# Substitutions in a nanobody designed against S-adenosylmethionine decarboxylase proenzyme

The target was the S-adenosylmethionine decarboxylase proenzyme of Pseudonocardia.

Target sequence: MHVLADVTDVADPACFDPAFLVDAFHDALREAGTTVRRTLVEEFTPHGTSVMVVLAESHASLHTWPERRTMLIDAFTCGPVSPLPVVEKFAAKLGDCRVEVTRVDRGSGGPEH

Starting nanobody, numbered sequentially along the chain: QVQLVETGGGLVQPGGSLRLSCTASGFAVSDAGMYWVRQAPGKGLEWLSGISVPEDYISYARSVKGRFTISRDNAKNTLYLQMNSLQPDDTAVYFCVKRDPSGGSPTRSDYWGQGTQVTVSS

Folding the sequences together gives this model.
Amino acid sequence: MHVLADVTDVADPACFDPAFLVDAFHDALREAGTTVRRTLVEEFTPHGTSVMVVLAESHASLHTWPERRTMLIDAFTCGPVSPLPVVEKFAAKLGDCRVEVTRVDRGSGGPEH
Amino acid sequence: QVQLVETGGGLVQPGGSLRLSCTASGFAVSDAGMYWVRQAPGKGLEWLSGISVPEDYISYARSVKGRFTISRDNAKNTLYLQMNSLQPDDTAVYFCVKRDPSGGSPTRSDYWGQGTQVTVSS
């Protein structure tokens, strides 16, 4: 299953600190039961951070737009593990924000089973 | 019990340097995300620098990048902030923060020291 999340109206600007993002995203991934294999972090000029994570279950990514108080999450897991808890656990670490989730089922020739 | 004690603040002339120390107890500084935050008079909180636990990723706010350096000494269980090229608008109370991974938003759930005053004045 593939989950896309738009996190908007993030009230606390501290949430856009790249070291916080790495900490919080990794904690959310661990709490959701995923296994982190590798992480890449890129800070963009003038703004924004990308955290790209290879999981044993597939991948997750986080992209930020600090000037728009927005974060975009992409989480894909193979097999029975749901990526939805990753979004829920991560958003809980941000405090006041809005979360909009889109589910995409990847069935025809996908990696499930 | 988690405790954070900041030291090293004081009065310094513009262009000068200070090193802040945050001595931790109740946890190892290598095991937790840690941050430096400041609050200037009449202003909100400014997240200056952090070290993540996974990846040991170091971040800096644009206002301090190139002038400030975060580091830690695991043997002394201490987090540092080396501040160079200080200017009057760096005047603030500086806080050491330990992230609580089970908590909510950064400003509400984390452990904070009492802060140390830095004053940059000619």

All structures and effects were computed rather than measured, with each outcome drawn from a comparison of predicted interfaces.

## The CDR2 face and neighboring CDR1

The first mutant combined S52->W and Y57->I in the binder's CDR2. S52 had rested against target A19 and V22, while Y57 had covered target P18, V22 and V41 and hydrogen-bonded to E43. The mutant ranked far lower than the starting design, and the model could not place it reliably. Tryptophan may have been too large to fit against the target helix, and isoleucine lacks tyrosine's reach and hydroxyl, but their effects were not separated.

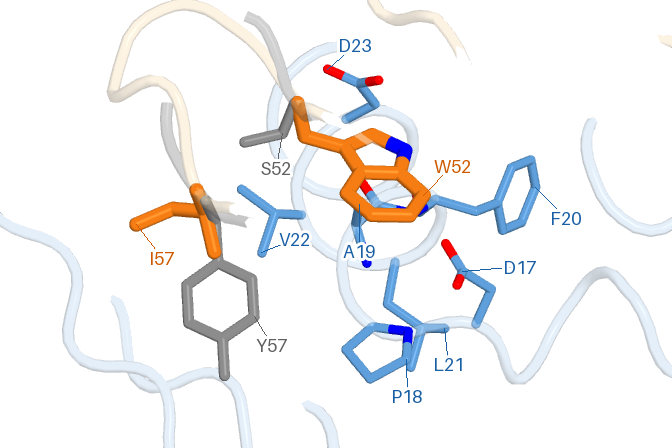
S52->W and Y57->I are overlaid on the starting pose near target P18, A19, V22 and D23, with old side chains in gray, new ones in orange and target residues in blue. Each close-up shows one of several predicted models, with close polar atoms joined by dashes; the text goes by what most predictions agree on, which may be fewer bonds.

Y35->F removed the hydroxyl from a CDR1 tyrosine that had touched target A19 and F20 and hydrogen-bonded to D23. This was a predicted gain, and the mutant became the parent sequence, the design on which further substitutions were made and judged. F35 kept the nonpolar contacts and added target D17. Binder S52 now met target D23, and binder E55 touched target V22 and hydrogen-bonded to T39. The ring seems to have been the useful part, and losing the hydroxyl may have let CDR2 settle closer.

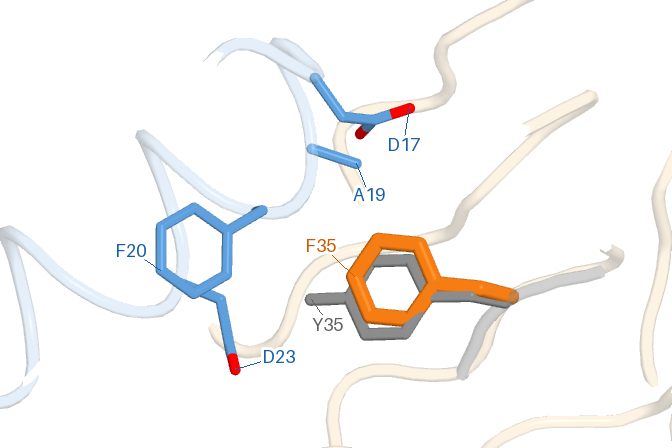
Y35->F is shown with target D17, A19, F20 and D23.

## CDR1 and CDR3

A28->T and G104->S altered peripheral binder positions: A28 had no lasting contact, and G104 only grazed target A92, K93 and G95. The pair was predicted to be harmless but no improvement, and was not kept. T28 stayed out of contact. S104 formed a backbone-to-backbone hydrogen bond with target G95, while binder S105 no longer lay against target D12, so gain and loss may have cancelled.

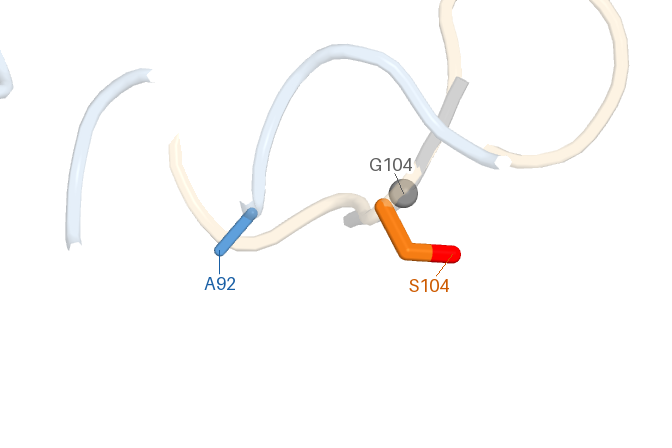
G104->S is shown beside target A92.

The next mutant carried F35->M and R99->S. Binder F35 had contacted target D17, A19 and F20, and binder R99 had lain along target F20, D23 and A24, forming salt bridges with D23 and D27. A large predicted loss followed. The pose shifted, both new side chains made only faint contact, and binder W47 parted from target A14. Removing a positive charge from the acidic face of the helix was a plausible cause, although the loss of the ring may also have contributed.

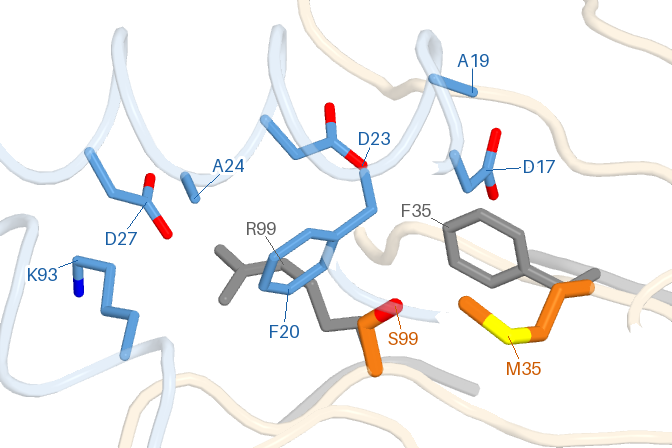
F35->M and R99->S are shown with target D17, A19, F20, D23 and D27.

In CDR3, P101->Y was paired with G103->M. The backbone of P101 had hydrogen-bonded to target K93, and G103 had only brushed target A92 and K93. By the model, this mutant was much less likely to bind. Y101 spread over target F20, D23, A24, D27 and K93, hydrogen-bonding to D23 and the A24 backbone, while M103 found no steady partner. However, binder F35 lost target D17, and binder E55 lost target V22 and T39. The added contacts may have come at the expense of a better fit elsewhere.

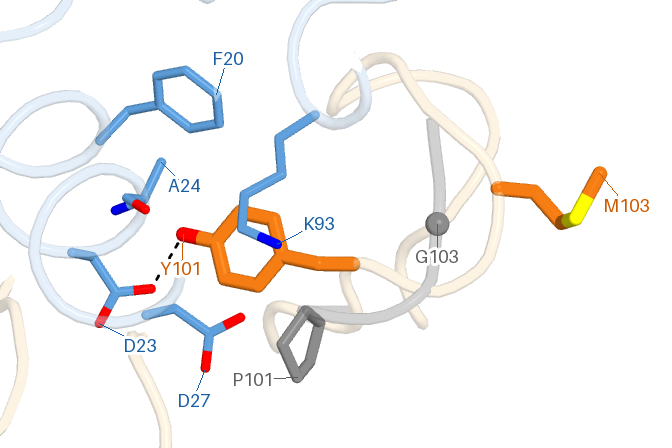
P101->Y and G103->M are shown with target F20, D23, A24, D27 and K93.

F35->L and P101->E replaced the binder ring lying against target D17, A19 and F20, and the proline whose backbone bonded to target K93. The result ranked far below the parent sequence and yielded no dependable complex. Glutamate may have been repelled by target D23 and D27, but a more flexible CDR3 or the missing aromatic ring could also explain the result.

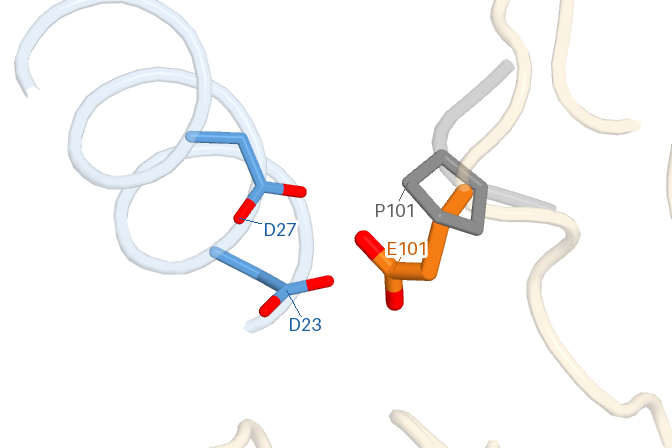
P101->E is shown near target D23 and D27.

## CDR2 along the helix and CDR3 near target D12

S52->W was next combined with V53->R. Binder S52 had sat against target A19, V22 and D23, and the backbone of binder V53 had hydrogen-bonded to target D23. The combination was predicted to be very harmful, and its placement was uncertain. Both mutants containing W52 behaved this way, which suggested a lack of room at that position, though neither tested tryptophan alone.

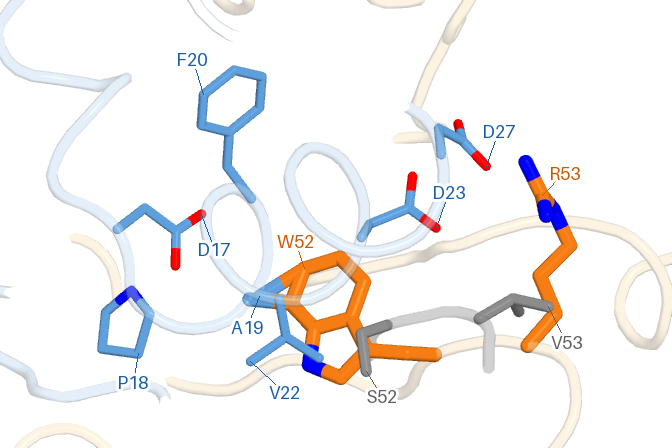
S52->W and V53->R are shown with target A19, V22, D23 and D27.

Another mutant joined I51->F in CDR2 with S105->D in CDR3. I51 had scarcely reached target A19, whereas S105 had touched and hydrogen-bonded to target D12. It ranked far lower, with no trustworthy arrangement of the two chains. An aspartate facing target D12 would be expected to turn a hydrogen bond into repulsion, and phenylalanine might separately have distorted the base of CDR2.

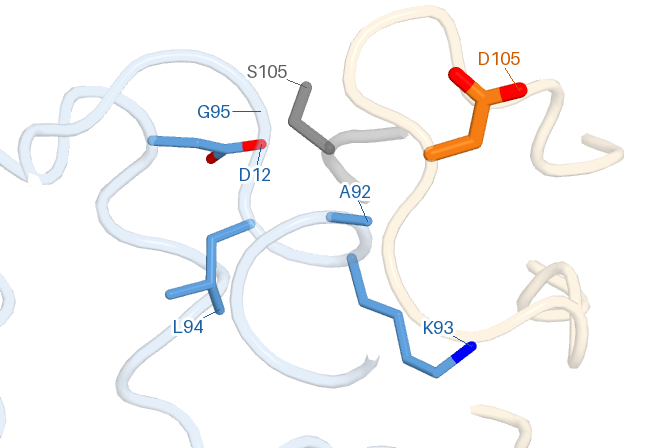
S105->D is overlaid on the parent sequence's pose near target D12, K93, L94 and G95.

Y57->F deleted the hydroxyl of the binder tyrosine that lay across target P18, V22 and V41 and hydrogen-bonded to E43. This gave a predicted loss. F57 still covered target P18, V22 and V41 and added A19, but it lost E43, and binder E55 let go of target V22 and T39. Unlike the hydroxyl at binder position 35, this one appeared useful, probably because it tied the ring to an acidic residue at the edge of a nonpolar patch.

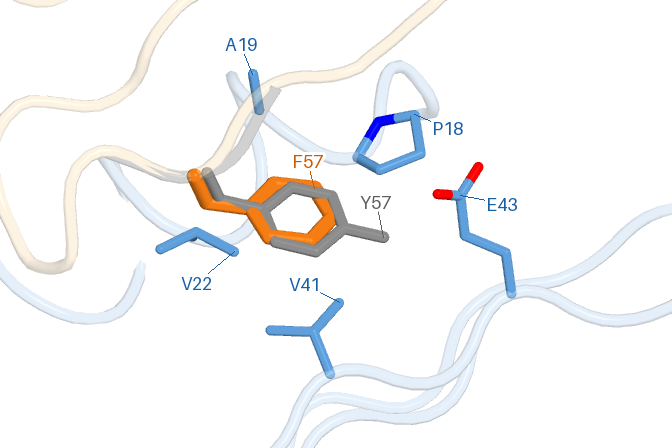
Y57->F is shown with target P18, A19, V22, V41 and E43.

S59->L and P106->N were introduced together. Binder S59 had hydrogen-bonded to target D17 and touched P18 and A19, while binder P106 had nestled against target A14, C15 and F20. The model rated binding much less likely and gave no reliable orientation. Leucine cannot make serine's side-chain hydrogen bond, and asparagine lacks proline's rigid nonpolar ring, so either could have been responsible.

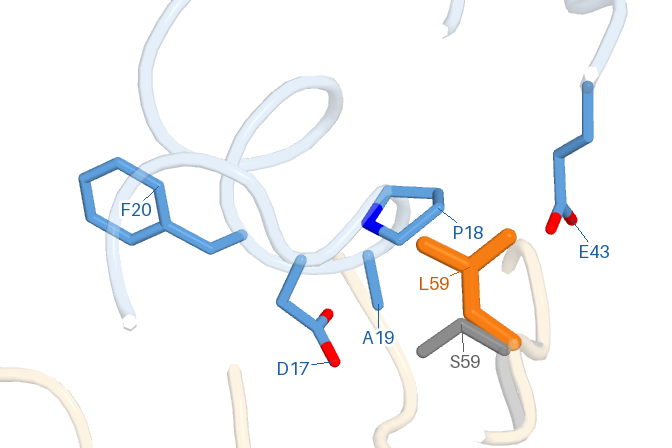
S59->L is overlaid on the parent sequence's pose near target D17, P18, A19, F20 and E43.

S52->N alone modestly enlarged the binder serine that fitted against target A19, V22 and D23. The predicted loss was large. N52 retained only target D23, binder P54 lost target H26, and binder E55 lost target V22 and T39. Together with the tryptophan mutants, this implied that position 52 needed a very small side chain for CDR2 to lie close to the helix.

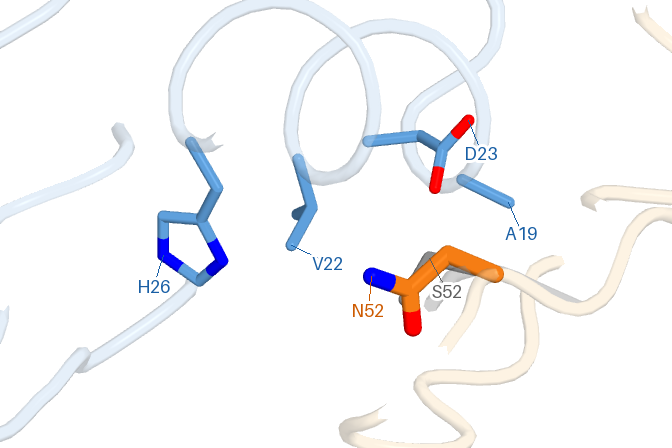
S52->N is shown with target A19, V22, D23 and H26.

P54->N replaced a CDR2 proline that had leaned on target H26. The ranking was essentially unchanged, and the parent sequence was retained. N54 made no persistent contact. Binder S52 lost target V22 and D23, and binder E55 lost its hydrogen bond to target T39, while binder V53 gained contact with target D23. Proline thus seemed dispensable, although the contacts did not explain why these losses were tolerated.

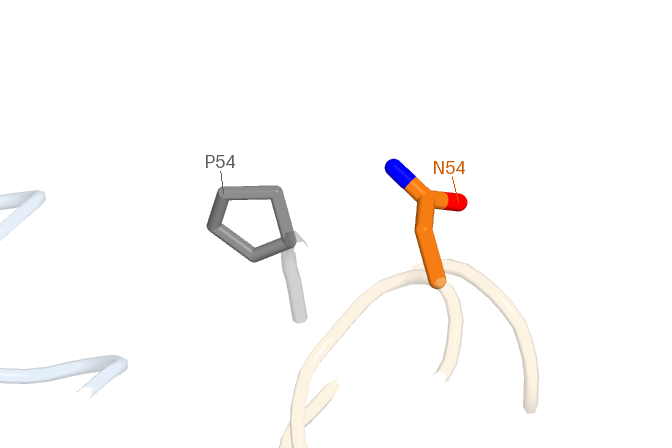
P54->N is shown with the parent sequence overlaid on the mutant's pose and no target residue near enough to draw.

S59->F put an aromatic ring where the binder serine had hydrogen-bonded to target D17 and touched P18 and A19. This mutant ranked far lower. F59 reached target P18, A19, V41 and E43, but the bond to D17 disappeared. Binder S52 exchanged target A19 and V22 for a hydrogen bond to H26, and binder F35 moved from target D17 to D23. The bulky ring probably pushed the binder out of register along the helix.

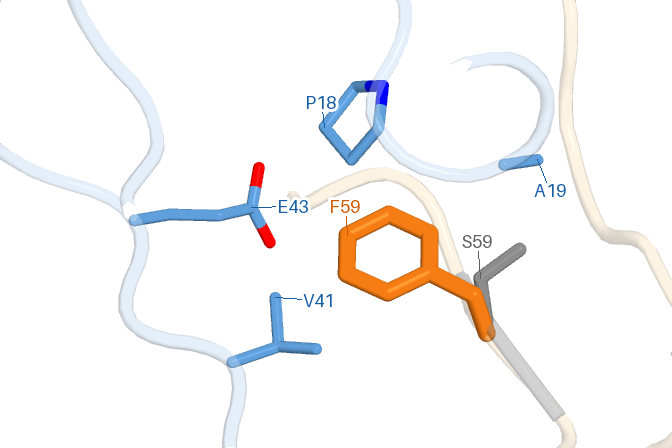
S59->F is shown near target P18, A19, V41 and E43, with the parent sequence overlaid on the mutant's pose.

Y57->H placed a different ring at the binder position spanning target P18, V22, V41 and E43. It was predicted to be harmful. H57 kept the same partners, including the hydrogen bond to target E43, so the contacts alone offered no explanation. A smaller, more polar ring may have covered the nonpolar patch less well, which would fit with the phenylalanine result if both tyrosine's ring and its hydroxyl mattered.

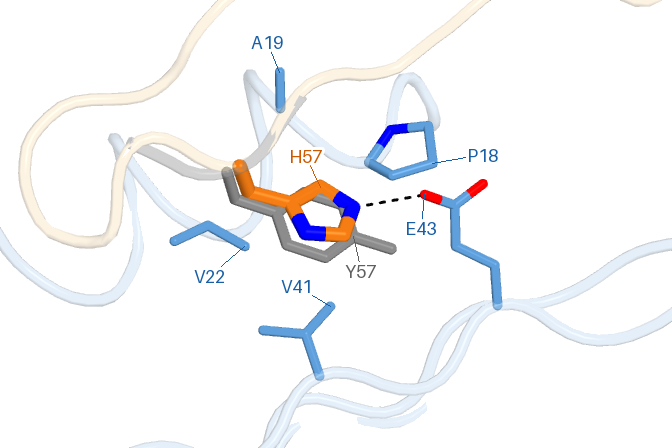
Y57->H is shown with target P18, A19, V22, V41 and E43.

V53->A shortened a CDR2 residue that had hydrogen-bonded to target D23 through its backbone. The mutant was more likely to bind, by the model, and became the parent sequence, now carrying F35 and A53. The backbone bond persisted, and no change in contacts accounted for the gain. Removing a branched side chain may have eased the loop's conformation beside the helix.

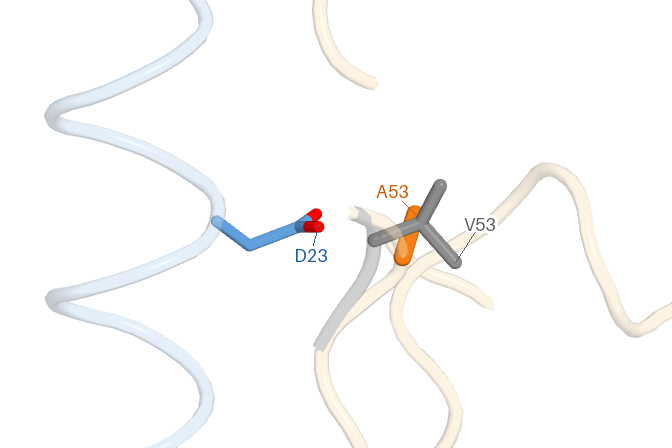
V53->A is shown beside target D23.

S105->K lengthened the CDR3 residue that had touched and hydrogen-bonded to target D12, and gave it a positive charge. It ranked lower than the new parent sequence. K105 lay against target G95 instead of pairing with D12. Binder P106 also lost target A14, and binder T107 lost its backbone hydrogen bond to target D12. Despite its complementary charge, lysine was probably too long to preserve this compact arrangement.

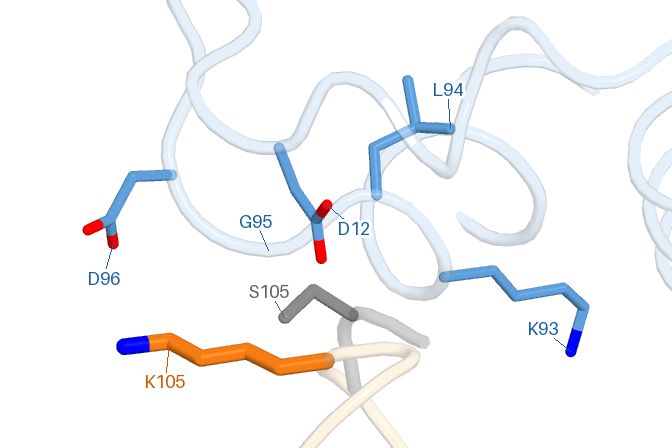
S105->K is shown with target D12, K93, L94, G95 and D96.

## The tip and base of CDR2

P54->E and E55->L together moved a negative charge one position along the binder. P54 had contacted target D23 and H26, while E55 had touched target V22 and H26 and hydrogen-bonded to T39. The pair was predicted to be helpful, and both substitutions entered the parent sequence. E54 lay against target V22 and H26, bonded to D23 through its own backbone, and formed a salt bridge with R30. L55 rested on target T39. Target D23 meanwhile lost its hydrogen bond to the binder G33 backbone, its contact with binder S52 and its salt bridge with binder R99. The new charge pair may have outweighed these losses, but neither substitution was tested alone.

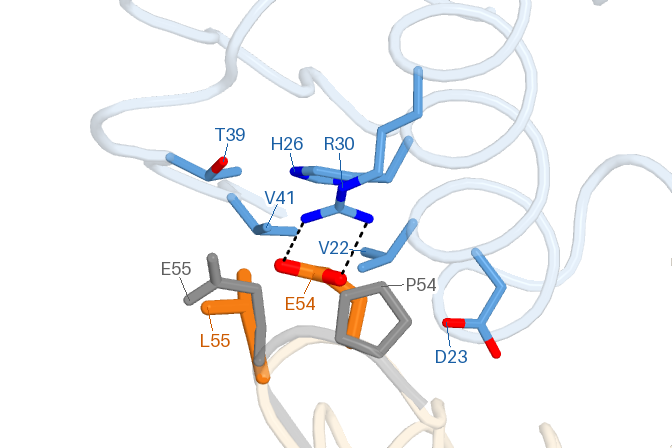
P54->E and E55->L are shown with target V22, D23, H26, R30 and T39.

I51->L changed the branching of a binder side chain that had only skimmed target A19. The predicted effect was neutral, and the substitution was not carried forward. L51 was just as marginal a contact, consistent with a conservative exchange at a position that contributed little directly to the interface.

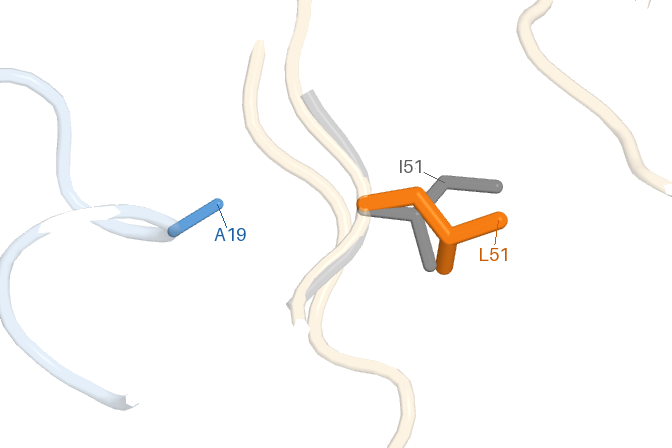
I51->L is shown beside target A19.

## The interface as a whole

The best design carried Y35->F, V53->A, P54->E and E55->L, and ranked far higher than the starting nanobody, with a confidently predicted interface.

Final sequence: QVQLVETGGGLVQPGGSLRLSCTASGFAVSDAGMFWVRQAPGKGLEWLSGISAELDYISYARSVKGRFTISRDNAKNTLYLQMNSLQPDDTAVYFCVKRDPSGGSPTRSDYWGQGTQVTVSS

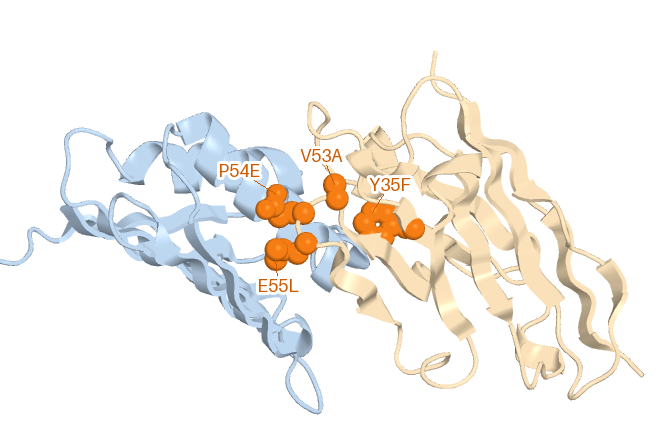
The final complex is shown with the target in pale blue, the binder in pale orange and the side chains that differ from the start as orange spheres.

The predictions favored a binder that fitted closely along the target helix from P18 to R30. Its nonpolar surface was best covered by phenylalanine at binder position 35, against target A19 and F20, and by tyrosine at 57, which spanned target P18, V22 and V41 while bonding to E43. Small residues were preferred nearby: serine at binder 52, alanine at 53, and serine at 59 for its hydrogen bond to target D17.

Further along the helix, the favored design matched charges, with binder R99 opposite target D27 and binder E54 opposite target R30, accompanied by binder L55 on target T39. In CDR3, the short hydroxyl side chains of S105 and T107 engaged target D12, and binder P106 covered target A14, C15 and F20. Framework residues W47 and R62, which were never varied, met target A14 and the P46–H47 loop, respectively.

The predictions argued against larger side chains at binder 52 or 59, phenylalanine or histidine at 57, and lysine at 105. Replacing binder R99, P101 or P106, or placing aspartate at 105, was also disfavored, though only in paired substitutions. Bulky residues that gained contacts of their own while displacing their neighbors' ranked well below the compact residues they replaced.